The target is a DUF934 domain-containing protein from Hyphomicrobiales.

Target sequence: MPILKKGAWTSDEWISVDDDTELPAKGDLLVSLTRYQENTEALTARAGKLGVRLEASEAPEAIADVVGSFDLITIDFPAFKDGRGYSYARLLRERFGYTGELRAVGNVLRDQLSLMWRCGFDAFHVNQSITPEVFAESIGELTLVYQPTGVTKDTIMNARLK

Starting minibinder sequence: SMSIPEEVKEEAYKVAKEIIKEEPQKYNPYAILVLAIEVAEELLKEYAEEKGVDPEKYPGKEYYLAGELLNELIEIAEEYKRR

Modelled complex:
Amino acid sequence: MPILKKGAWTSDEWISVDDDTELPAKGDLLVSLTRYQENTEALTARAGKLGVRLEASEAPEAIADVVGSFDLITIDFPAFKDGRGYSYARLLRERFGYTGELRAVGNVLRDQLSLMWRCGFDAFHVNQSITPEVFAESIGELTLVYQPTGVTKDTIMNARLK
Amino acid sequence: SMSIPEEVKEEAYKVAKEIIKEEPQKYNPYAILVLAIEVAEELLKEYAEEKGVDPEKYPGKEYYLAGELLNELIEIAEEYKRR
């Protein structure tokens, strides 16, 4: 299945390993967070790249100190209205310093692309009707003019009085 | 990791909602996420001070809280843009 990565179609060479399946000896492996936690030494000792899948319920705090171990992190979006994945991406990029591929998977729709991109996602598992041209149009819709400035104790106090 | 106090969640929603209502045109979905993170950060600091706890006991919690509130805050912004 093709991946939209940084605005271009890219073939997906990652081997997604189910939790019940024996780890392949070779290849770039994408594993669940649980599988990684239970097999850390074996997975990090392998040749080949390592990726981890995060479900919407699996906060990235668990990998905060080891984000450099992964060339791929995927975050599942189980539903249109589930906002957790956006904050996970911001946390990975802004606080944990993750610089690898960050891929949105699951329920990924055109209307979410600009927010996902701004939050730090650079790869998307999407329906092929979402073309590189559609992607470029979507990210061009975001304006930075309306970003809030810093929140302070005074900001909080003023809001409380209303 | 430590769970987010329910009273902090409720207050973060109310504070963020009031800020958005004052100038709804300023808030696209990304700006709302940033606002929610910043509000959550300040409220978690305040909560930690009140409890005599090191604020660093809540690493990254402002991001998780913001993510939980994001959809509702987007809806609030959309509603007030129509007024």

All structures here are predicted, and every binding outcome is computed from them rather than measured.

The first design applies K26R+Y64L+G67S to the starting binder, the initial baseline. Binder Y64 lies against target A59, P60, E61, Y88 and L91 and hydrogen-bonds to the E61 backbone, while K26 and G67 make only glancing contacts. The combination is predicted to reduce affinity and is dropped. L64 and R26 merely graze the target, and S67 meets target R84. Losing the tyrosine's contacts or crowding the glycine site could be responsible, but the effects are not separated.

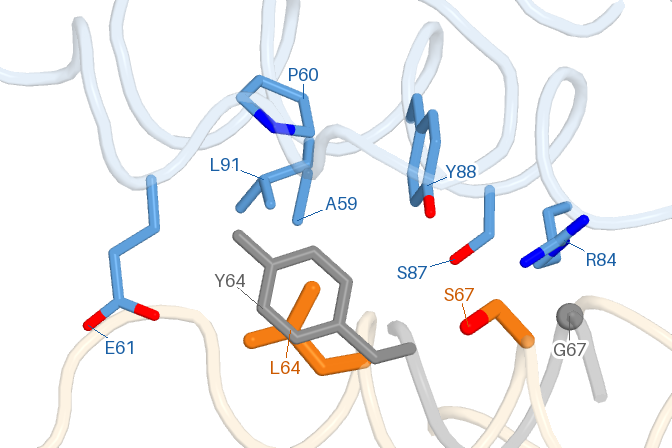
Y64L and G67S near target E61, R84, Y88 and L91, with old side chains gray, new ones orange and target residues blue. Each close-up shows one of several predicted models, with close polar atoms joined by dashes; the discussion ignores those that don't recur across predictions.

In N28S+Y30K+E49D, the replaced N28 brushes target T143, Y30 rests on target L115, R118 and C119, and E49 pairs with target K153. With these mutations, predicted binding falls sharply, and they are discarded. The binder can no longer be placed reliably. One plausible cause is the exchange of an aromatic ring for a positive charge beside target R118.

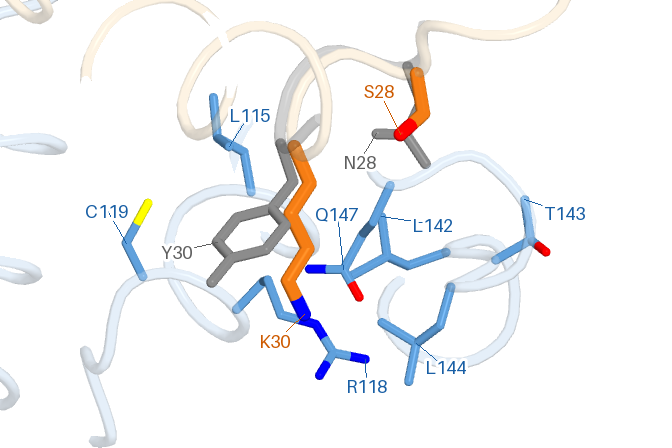
Y30K and N28S, laid onto the earlier pose, near target L115, R118, C119 and T143.

N28D alone alters the loop residue that brushes target T143. The variant looks like a better binder in the prediction and becomes the baseline. D28 forms a salt bridge with target R118, so the gain probably comes from adding a complementary charge with little change in size.

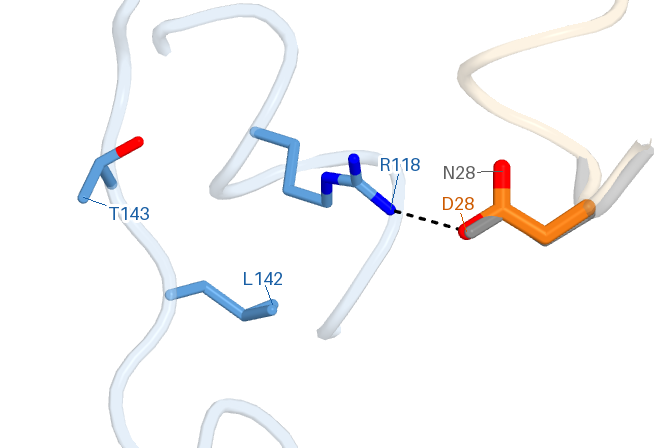
N28D beside target R118, L142 and T143.

L70M replaces a helix 3 leucine lying against target Y86. The binder is essentially unchanged in modelled binding, and L70 stays. Methionine also reaches target L115, but its greater flexibility may offset that contact.

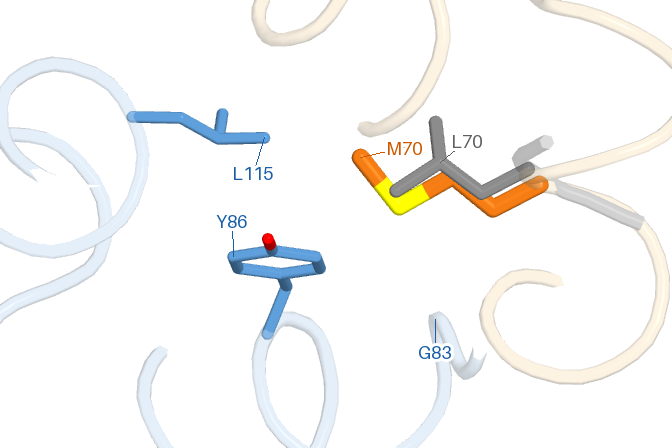
L70M with target G83, Y86 and L115.

V15L enlarges a helix 1 residue touching target I156 and A159. The mutation is computed to be affinity-neutral and is not kept. Leucine extends to target R160 while binder E18 loses contact with target A159, possibly an even trade.

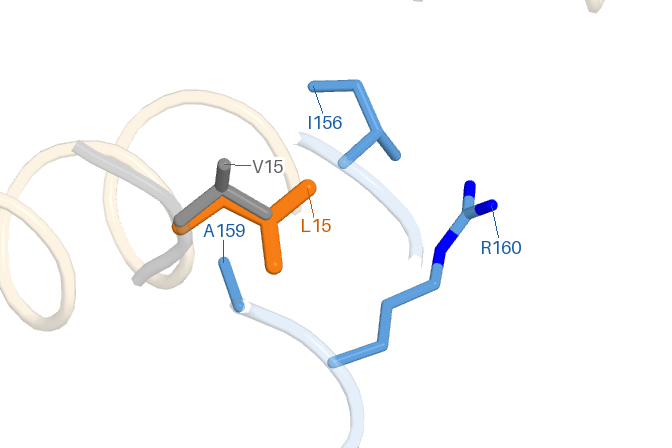
V15L with target I156, A159 and R160.

N71F replaces a helix 3 asparagine that contacts target K81 and hydrogen-bonds to its backbone. Predicted binding goes up, and F71 joins the baseline. The ring spreads across target K81, D82, G83 and Y86, and binder L70 gains contact with target G83. This broader packing may outweigh the lost hydrogen bond.

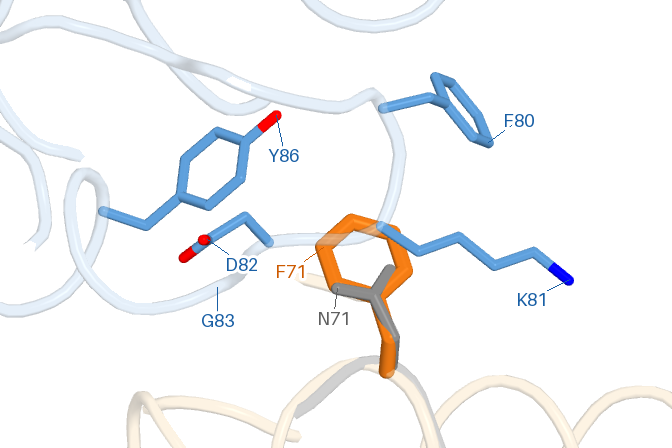
N71F with target K81, D82, G83 and Y86.

E38R reverses the charge of a helix 2 residue resting on target P148 and V151. The modelled variant looks neither better nor worse than the baseline, which keeps E38. Arginine only skims target T149 to V151 and I156, while neighboring binder residues gain some contacts and lose others. These target residues are uncharged, which may explain the indifference.

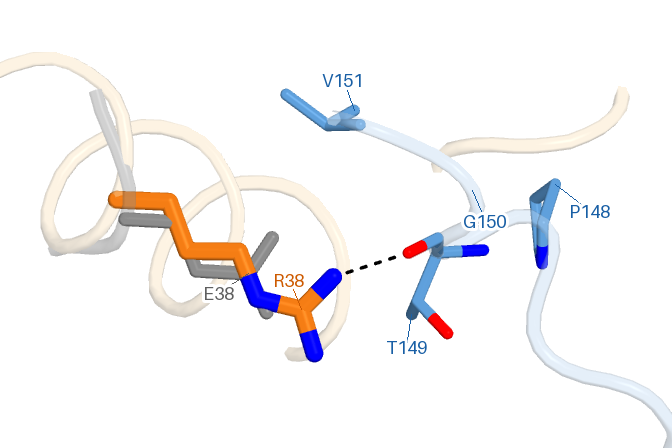
E38R along target P148, T149, G150 and V151.

In A16L+P59E+Y64E, binder A16 has no stable target contact, P59 grazes target R95, and Y64 contacts target A59, Y88, L91 and the E61 backbone. Carrying all three mutations, the binder is improved in predicted binding and becomes the baseline. E59 forms a salt bridge with target R95, E64 lightly touches target R84, S87 and Y88, and L16 stays off the interface. Binder L33 and Y63 now meet target S87, and E68 meets target R84. Extra negative charge may suit this arginine-rich surface, though no single mutation can be credited.

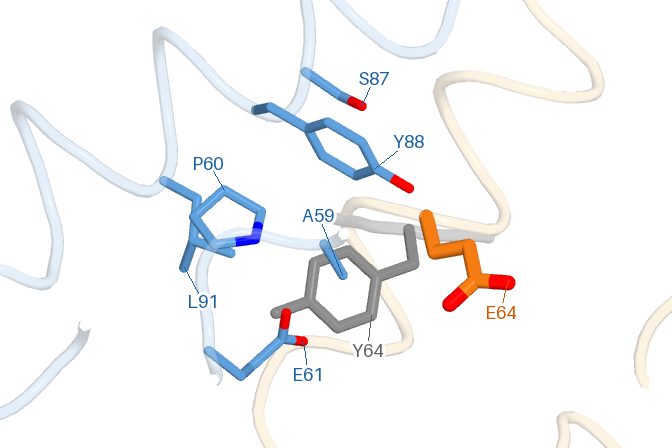
Y64E near target E61, S87, Y88 and L91.

E11Q+K26W+G67S alters a salt bridge to target R160, a loop contact with target Y146, and a glycine close to target G83, R84 and S87. The combination is predicted to reduce affinity greatly and is rejected. Q11 hydrogen-bonds to target R160, W26 still meets Y146, and S67 makes only faint contact. However, binder L33, E68 and L70 lose their respective contacts with target S87, R84 and G83. Serine may be wedging the surfaces apart, although the lost charge pair or the bulky tryptophan could also matter.

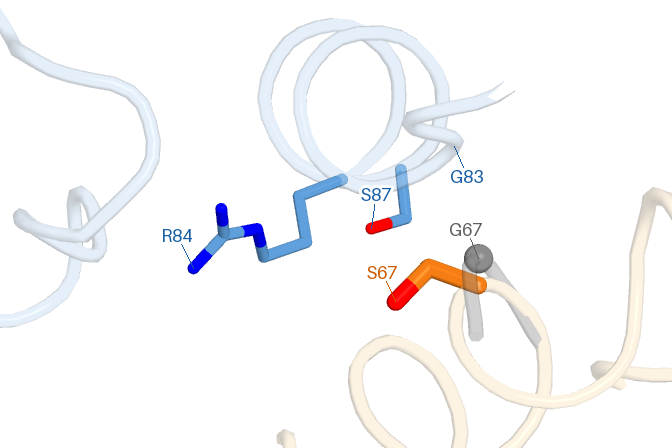
G67S facing target G83, R84 and S87.

F71E replaces the ring covering target K81, D82, G83 and Y86. Computed binding stays flat, and F71 is retained. Glutamate touches only target K81 and D82, so the ring's wider coverage is evidently not essential. The nearby lysine's charge might compensate, but the contacts do not explain the tie.

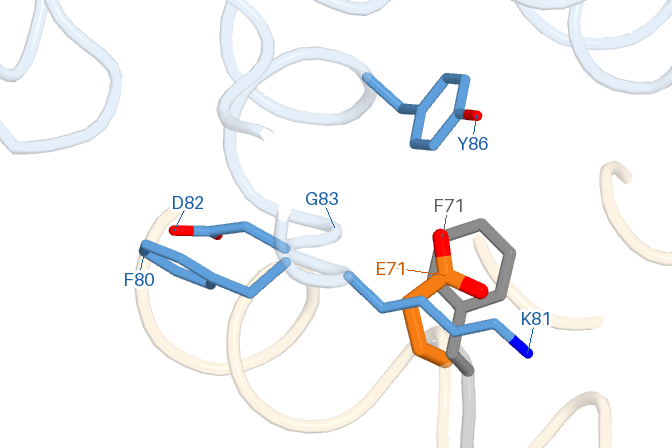
F71E with target K81, D82, G83 and Y86.

L35I reshapes a helix 2 residue at the fringe of target P148 and V151. The variant looks equivalent in predicted binding and is not adopted. Isoleucine sits closer to V151, while target R95 exchanges its salt bridge with binder E59 for a hydrogen bond with binder Y63. These shifts may cancel.

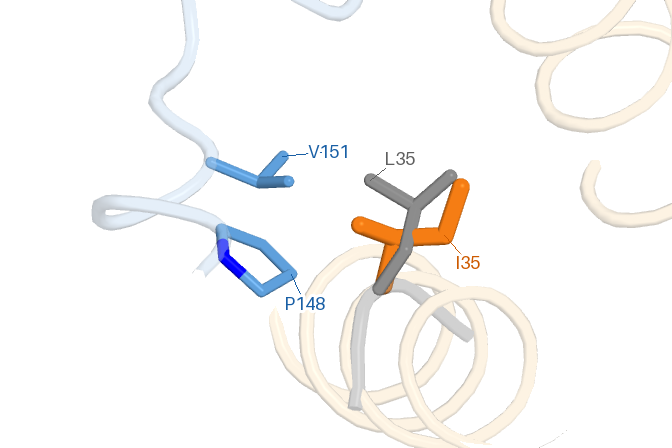
L35I beside target P148 and V151.

In E22D+D28M+F71Y, binder E22 pairs with target K162, D28 pairs with target R118 and touches V145, and F71 covers target K81 to G83 and Y86. The binder is impaired in modelled binding, so the baseline stands. D22 keeps its salt bridge and Y71 adds a hydrogen bond to target Y86, but M28 makes no lasting contact. Losing the R118 pairing is the likeliest cause, consistent with the gain from N28D alone.

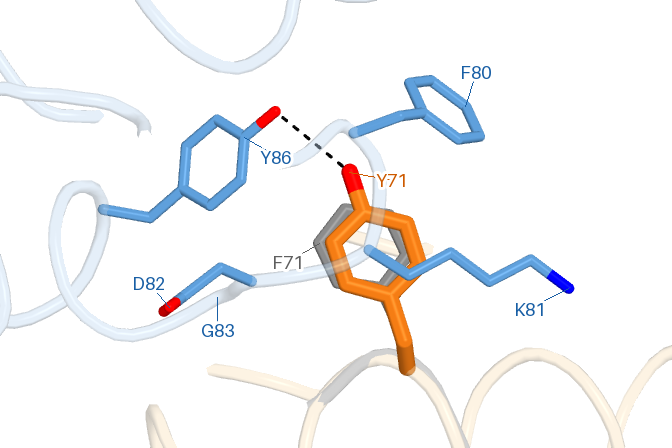
F71Y with target K81, D82, G83 and Y86.

E59R reverses the loop charge paired with target R95. The change is predicted to be affinity-neutral, and E59 remains. Arginine only brushes target E61 and F96, while binder Y63 and Y30 gain hydrogen bonds to target R95 and R90, respectively. The salt bridge seems dispensable, perhaps because R95 has other partners.

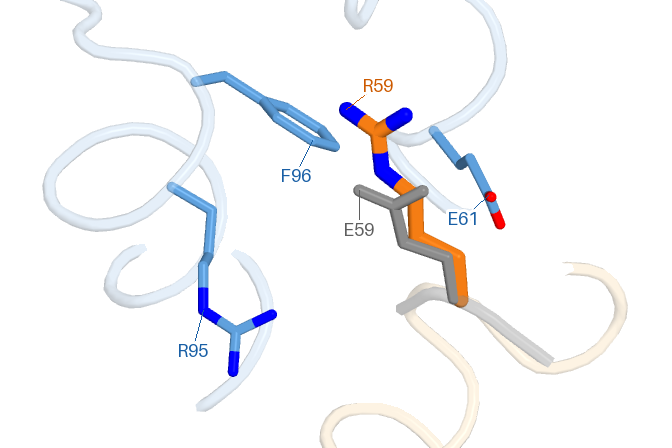
E59R near target E61, R95 and F96.

E42A shortens a helix 2 side chain lying against target I156. Binding is expected to stay level, and the mutation is set aside. Alanine scarcely reaches I156, suggesting that the original contact contributes little.

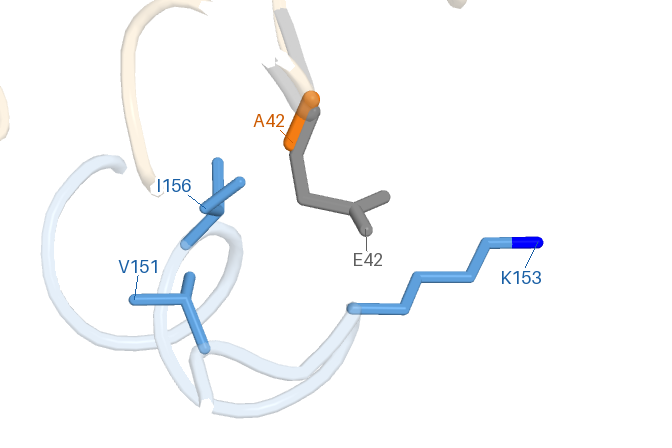
E42A near target V151, K153 and I156.

I19V trims a helix 1 residue touching target T155 and A159. The variant looks no stronger or weaker in the prediction, and I19 is kept. Valine touches both only lightly, so close packing here appears unnecessary.

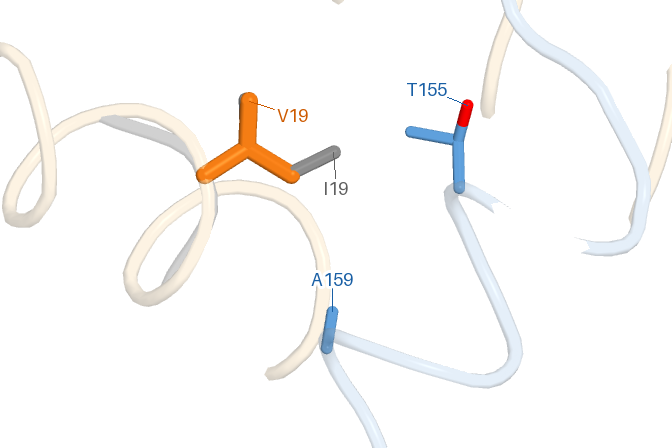
I19V beside target T155 and A159.

The best design carries A16L+N28D+P59E+Y64E+N71F. It is predicted to bind far better than the start, with a confidently modelled interface.

Final sequence: SMSIPEEVKEEAYKVLKEIIKEEPQKYDPYAILVLAIEVAEELLKEYAEEKGVDPEKYEGKEYELAGELLFELIEIAEEYKRR

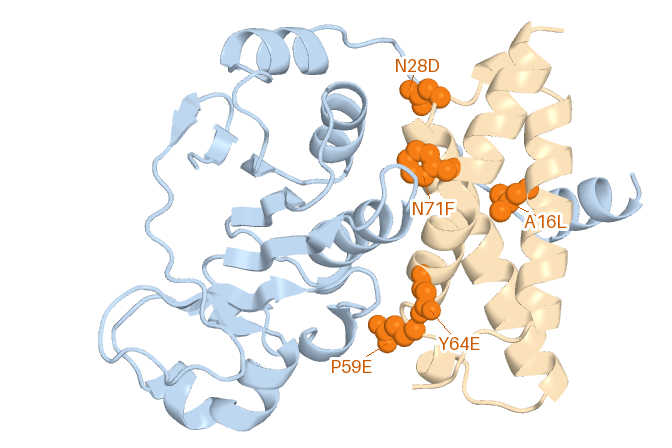
The final complex, with the target pale blue, the binder pale orange and side chains that differ from the start as orange spheres.

The predictions favor a binder that meets this target's basic residues with acidic side chains. The clearest case is binder D28 against target R118. Binder E11 and E46 also pair with target R160, E22 with K162, E62 with R95 and E75 with K81, although none is tested alone. In the modelled packing, binder Y30 covers target L115, R118 and C119, binder Y63 lies along target S87 to R95, and binder L33 and L70 meet target Y86. At binder position 71, phenylalanine is favored over asparagine, with glutamate doing about as well as phenylalanine.

The single substitutions tried at binder positions 15, 19, 35, 38, 42, 59 and 70 make little predicted difference. On the less direct evidence of combined mutations, the predictions disfavor removing the acid at 28, replacing Y30 with lysine, and adding serine at 67 alongside a larger residue at 26.